Exploring an antibody's interface with an Mga helix-turn-helix protein

The starting design is an antibody Fv that sits against the helices of an Mga helix-turn-helix domain-containing protein from Bacillota, with the heavy chain (HC) making most of the contact and the light chain (LC) very little. All structures and binding outcomes here are computed, and none comes from an experiment.

The target: MYYLGVPNMAQKGMKMVNTQLLKKKIKSSGLKMKYLAKKLGISQYGLSLKIDGVNEFKASEIKIISQELKIGPEEKEIIFFT

The starting design: VH: QVQLVQSGAEVKKPGSSVKVSCKASGGNLDDLLISWVRQAPGQGLEWMGWIFLKSGLSNYAQKFQGRVIITADESSNTAYMELNSLKSEDTAVYYCAKLKVVRLSGGVPGFTLVFAIWGQGTMVTVSS VL: DIVLTQTPLSLPVSLGDQASISCRSSQSLLASSGDNYLHWYLQKPGQSPKLLIYKASNRASGVPDRFSGSGSGTDFTLKISRVEAEDLGVYFCSQAQSPDPLTFGAGTKLELK

Numbering runs sequentially along each chain. HC Trp50 and Leu57 rest on target Leu21, while HC Phe52, Val101 and Phe111 gather with LC Pro99 around target Ile78. Nearby is the target's acidic stretch of Glu74, Glu75 and Glu77, where HC Ser55 hydrogen-bonds to Glu75 and HC Arg103 forms a salt bridge with Glu77. Each mutant is built on, and compared with, the best design so far, called the working design.

The first mutant combines HC Asp31→Ser, Leu33→Met and Leu57→Val, which are predicted to make the antibody far worse at holding the target. Asp31 hydrogen-bonds to the backbone of target Glu74 and Glu75, despite sharing their charge, and Leu33 grazes target Ile78. Leu57 lies against target Leu21, Lys24 and Glu75, a span that valine may be too short to cover. The mutant has no reliable pose to test that idea.

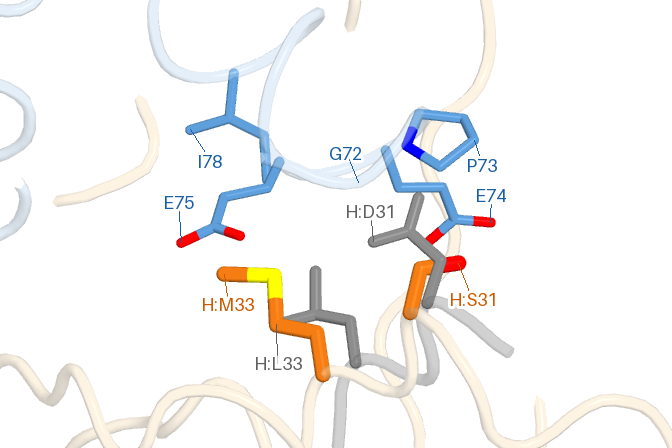
HC Asp31→Ser and Leu33→Met near target Glu74, Glu75 and Ile78, with old side chains gray, new ones orange and target residues blue. In every panel, a dashed line is a polar contact in that particular model; the description keeps to bonds found in a majority of the models.

Next to the working design, the mutant with HC Ser55→Asp and LC Gln97→Leu is predicted to bind worse. Asp55 gains a salt bridge with target Lys25, but replaces a hydrogen bond to target Glu75 with a close negative charge, and that repulsion may outweigh the gain. The pose shifts, and LC Pro99 leaves target Ile78. Neither residue at LC 97 makes steady contact.

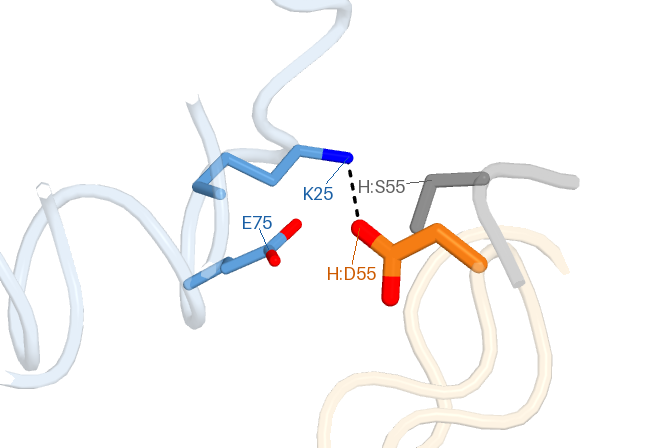
HC Ser55→Asp with target Lys25 and Glu75.

For HC Trp50→Phe with Arg103→Asn, the computed verdict is a loss. Phenylalanine offers less surface to target Leu21, and neutral asparagine cannot reproduce the salt bridge with target Glu77. Either could matter, but no dependable pose emerges.

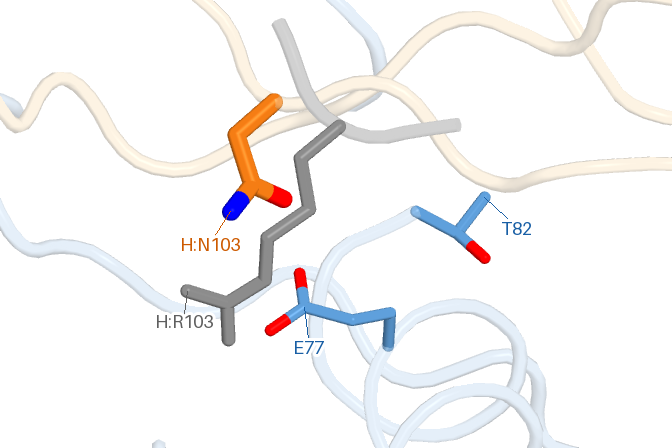
HC Arg103→Asn with target Glu77 and Thr82.

With HC Leu57→Met, Phe111→Gln and Leu113→Val, the modelled complex seems much more loosely bound, and its arrangement is uncertain. The mutations reshape the contact with target Leu21, remove a ring from target Glu77 and Ile78, and shorten a side chain that just reaches Ile78. Disturbing both hydrophobic patches together may be too much.

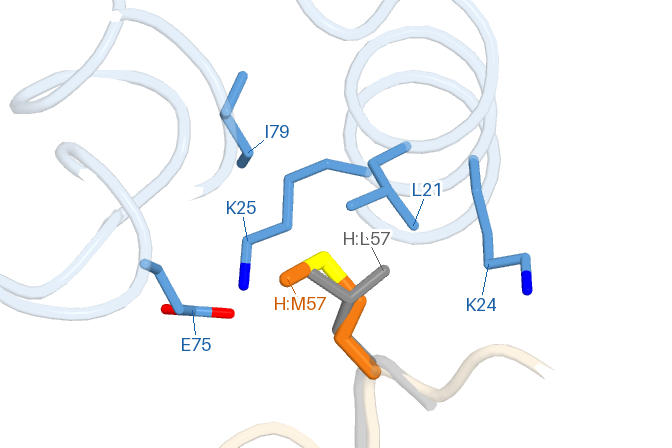
HC Leu57→Met among target Leu21, Lys24, Lys25, Glu75 and Ile79.

With LC Leu30→Val and Pro99→Val, the antibody is expected to bind more tightly. Valine at 99 presses on target Ile78 as proline does, and position 30 has no lasting contact either way. A freer loop backbone might improve the fit, though the contacts show no clear cause. Both mutations enter the working design.

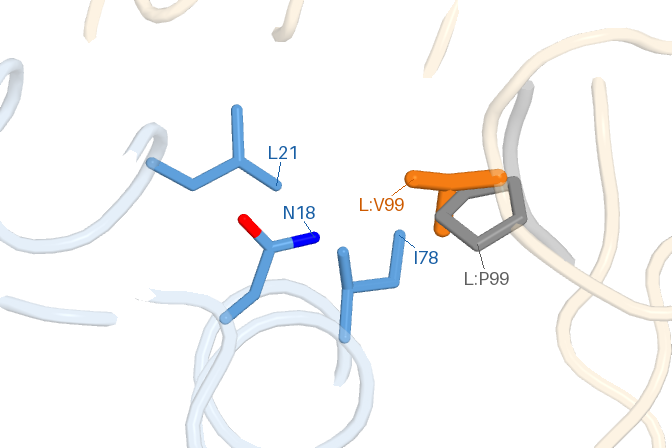
LC Pro99→Val with target Asn18, Leu21 and Ile78.

HC Phe52→Tyr and Leu57→Tyr together leave the antibody much worse at holding the target, according to the prediction. Phe52 nestles against target Glu74, Glu75 and Ile78, with Leu57 alongside on Lys24 and Glu75. An added hydroxyl and a bulky new ring could crowd this area, although the mutant cannot be placed with confidence.

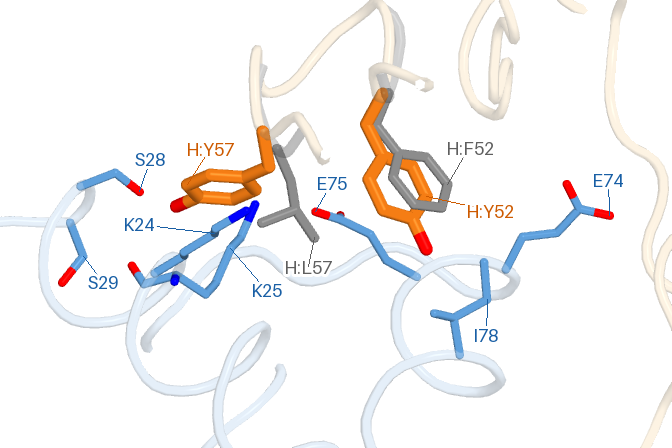
HC Leu57→Tyr and Phe52→Tyr, overlaid on the earlier pose, near target Lys24, Lys25, Glu74, Glu75 and Ile78.

The mutant carrying HC Lys100→Asn, HC Phe111→His and LC Ser33→Asn binds better than the working design in the model. Phe111 lies across target Glu77, Ile78, Phe81 and Thr82. Histidine keeps the packing on Glu77 and Ile78 and adds a hydrogen bond to the backbone of Phe81, so a polar ring plausibly suits this spot where helix gives way to loop. HC 100 gives up a faint contact with target Glu74, LC 33 stays clear of the target, and HC Asp31 no longer sits close to Glu74's charge. The credit cannot be divided, and all three mutations are kept.

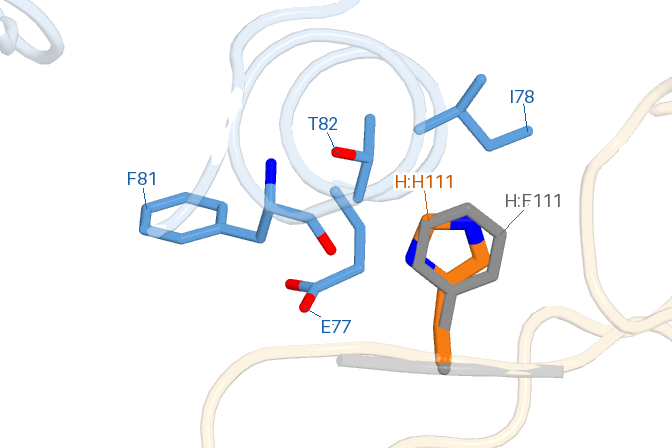
HC Phe111→His with target Glu77, Ile78, Phe81 and Thr82.

For LC Ser57→Phe, the prediction is essentially no change in binding. Neither side chain steadily touches the target, so the ring presumably has nothing to grip. The working design keeps its serine.

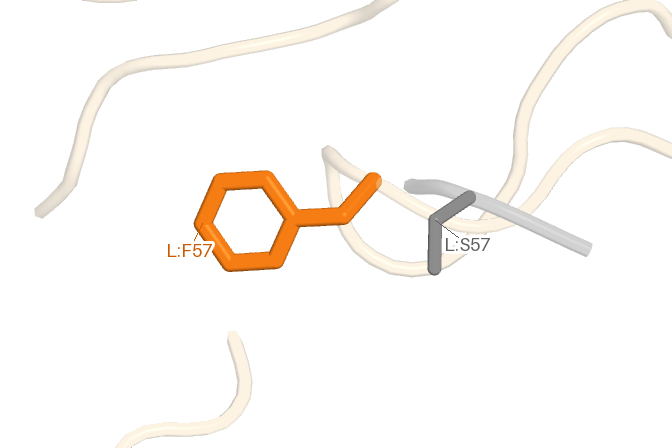
LC Ser57→Phe, with no target residue near enough to draw.

With HC Leu33→Val and Gly110→Arg, the predicted complex seems far looser and has no trustworthy pose. Leu33 only brushes target Ile78, and Gly110 skims target Glu77, Phe81 and Thr82. Glycine can adopt backbone angles that other residues resist, so arginine might distort the loop or simply lack room.

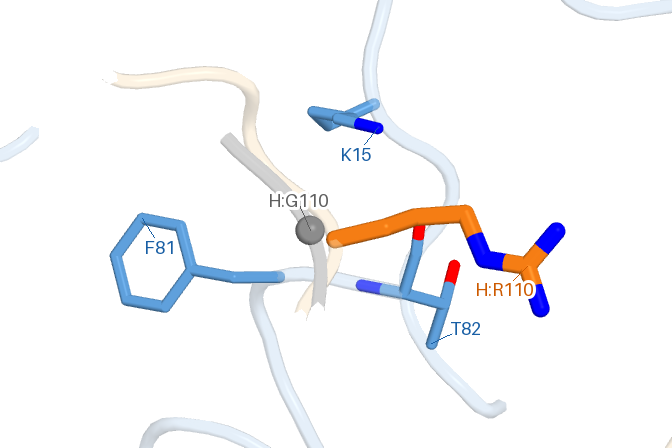
HC Gly110→Arg, overlaid on the earlier pose, near target Lys15, Phe81 and Thr82.

With HC Leu33→Ala, Asn59→Ser and Asn100→Asp, the antibody is expected to bind far less tightly. Ala33 loses touch with target Ile78, and the shorter Ser59 trades a hydrogen bond to target Lys24 for a glancing contact. Asp100 makes no steady contact, but adds negative charge to an antibody facing an acidic surface. Any of these could contribute, and a new contact between HC Leu57 and target Ile79 does not compensate.

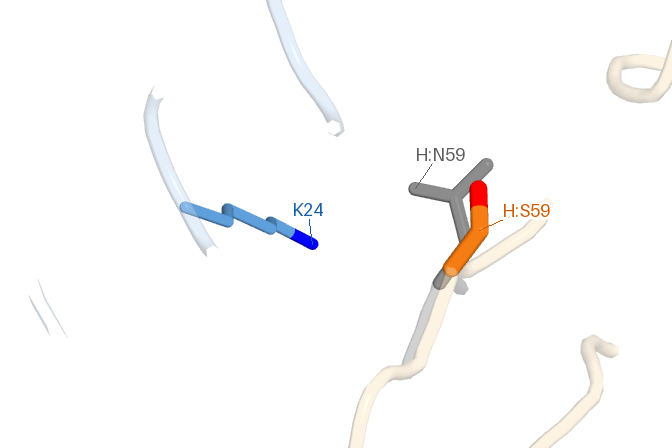
HC Asn59→Ser with target Lys24.

HC Leu29→Ser, on its own, is predicted to make the antibody better at holding the target. Neither residue has a steady contact, so the effect is probably indirect. HC Asp31 stops packing against target Glu74, and HC Lys98 forms a salt bridge with it, giving that glutamate a partner of opposite charge. Ser29 joins the working design.

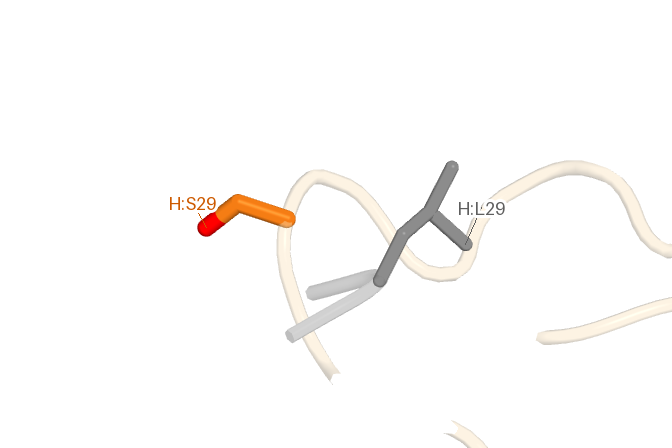
HC Leu29→Ser, with no target residue near enough to draw.

Against the working design, the mutant with HC Phe52→Gln and Gly110→Arg is computed to bind far worse. Flexible, polar glutamine is probably a poor substitute for the flat ring lying on target Glu74, Glu75 and Ile78. However, no convincing pose is found, and Arg110 has already appeared in a large loss, so the cause remains open.

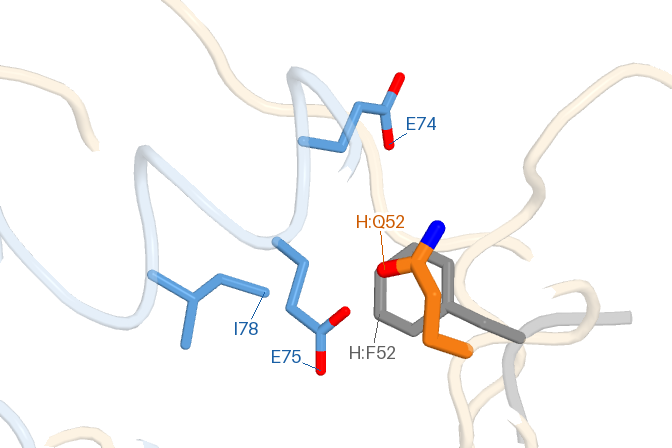
HC Phe52→Gln with target Glu74, Glu75 and Ile78.

The binding prediction for HC Ser55→Asp with His111→Tyr is a large loss. Asp55 again pairs with target Lys25 while sitting close to Glu75's negative charge. Tyr111 spreads over target Glu77, Ile78, Phe81 and Thr82, much as phenylalanine does, but lacks histidine's backbone hydrogen bond. Target Glu74 also loses its links to HC Lys98 and Val101. Broader packing apparently cannot make up for these polar changes.

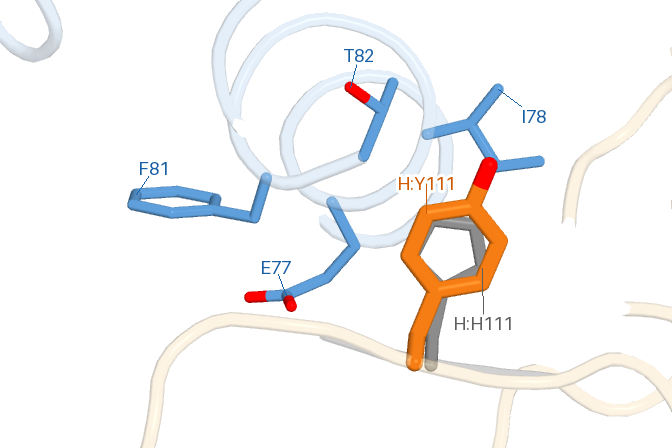
HC His111→Tyr with target Glu77, Ile78, Phe81 and Thr82.

With HC Leu33→Asn and Ser58→Ala, the computed complex seems much more loosely bound. Position 58 hydrogen-bonds to target Lys24 through its backbone, and alanine preserves that. Asn33 still grazes target Ile78, which HC Leu113 now packs against, but HC Val101 loses its backbone hydrogen bond to target Glu74. Perhaps Leu33 supports the surrounding loops, which would fit the losses seen with its other replacements.

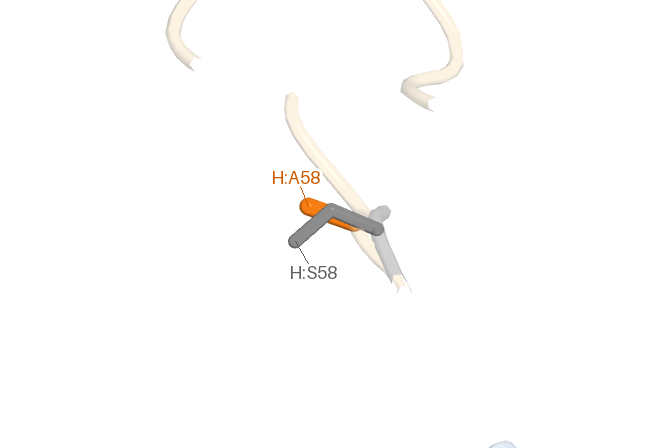
HC Ser58→Ala, with no target residue near enough to draw.

With HC Leu33→Ile, Phe52→Tyr and Pro109→Tyr, binding is expected to be far weaker. Isoleucine changes the shape of a residue lightly touching target Glu74 and Ile78, Tyr52 again adds a hydroxyl at a central contact, and Tyr109 replaces a rigid proline at the edge of target Phe81. The pose is too uncertain to separate their effects.

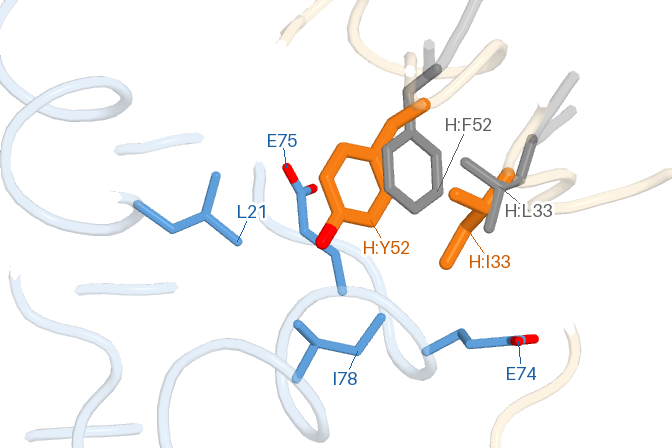
HC Phe52→Tyr and Leu33→Ile near target Leu21, Glu74, Glu75 and Ile78.

HC Ser55→His and Leu57→Asp are predicted to make the antibody much worse at holding the target, again without a reliable pose. Histidine is bulkier than the serine bonded to target Glu75. Leu57 covers target Leu21, Lys24, Lys25 and Glu75, and although aspartate might attract the lysines, it would probably abandon Leu21 and repel Glu75.

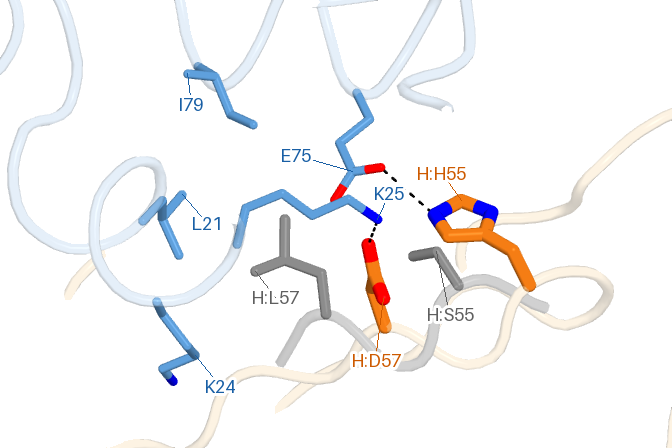
HC Leu57→Asp and Ser55→His among target Leu21, Lys24, Lys25, Glu75 and Ile79.

The best design overall carries HC Leu29→Ser, Lys100→Asn and Phe111→His, with LC Leu30→Val, Ser33→Asn and Pro99→Val. It is predicted to bind far better than the starting design, through a confidently modelled interface.

Its sequence: VH: QVQLVQSGAEVKKPGSSVKVSCKASGGNSDDLLISWVRQAPGQGLEWMGWIFLKSGLSNYAQKFQGRVIITADESSNTAYMELNSLKSEDTAVYYCAKLNVVRLSGGVPGHTLVFAIWGQGTMVTVSS VL: DIVLTQTPLSLPVSLGDQASISCRSSQSLVASNGDNYLHWYLQKPGQSPKLLIYKASNRASGVPDRFSGSGSGTDFTLKISRVEAEDLGVYFCSQAQSVDPLTFGAGTKLELK

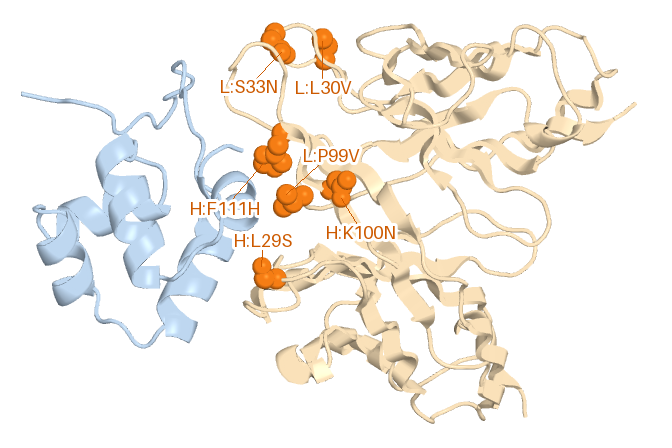
The whole final complex, with the target pale blue, the antibody pale orange and side chains that differ from the start as orange spheres.

The predictions favor a binder that covers target Leu21 and Ile78 with well-fitted hydrophobic side chains: HC Trp50 and Leu57 on the first, and HC Phe52, HC Val101 and LC Val99 on the second. The target's glutamates appear to want positive charges or hydrogen-bond donors, supplied by HC Lys98 and the Val101 backbone for Glu74, HC Ser55 for Glu75, and HC Arg103 for Glu77. At HC 111, the favored design has a polar ring that both packs on target Ile78 and bonds to the backbone of target Phe81.

The predictions discourage aspartate at HC 55, arginine at HC 110, and replacing HC Leu33, Phe52 or Leu57. Every mutant with one of those mutations loses ground, though each also carries other mutations, so no single one is proven responsible.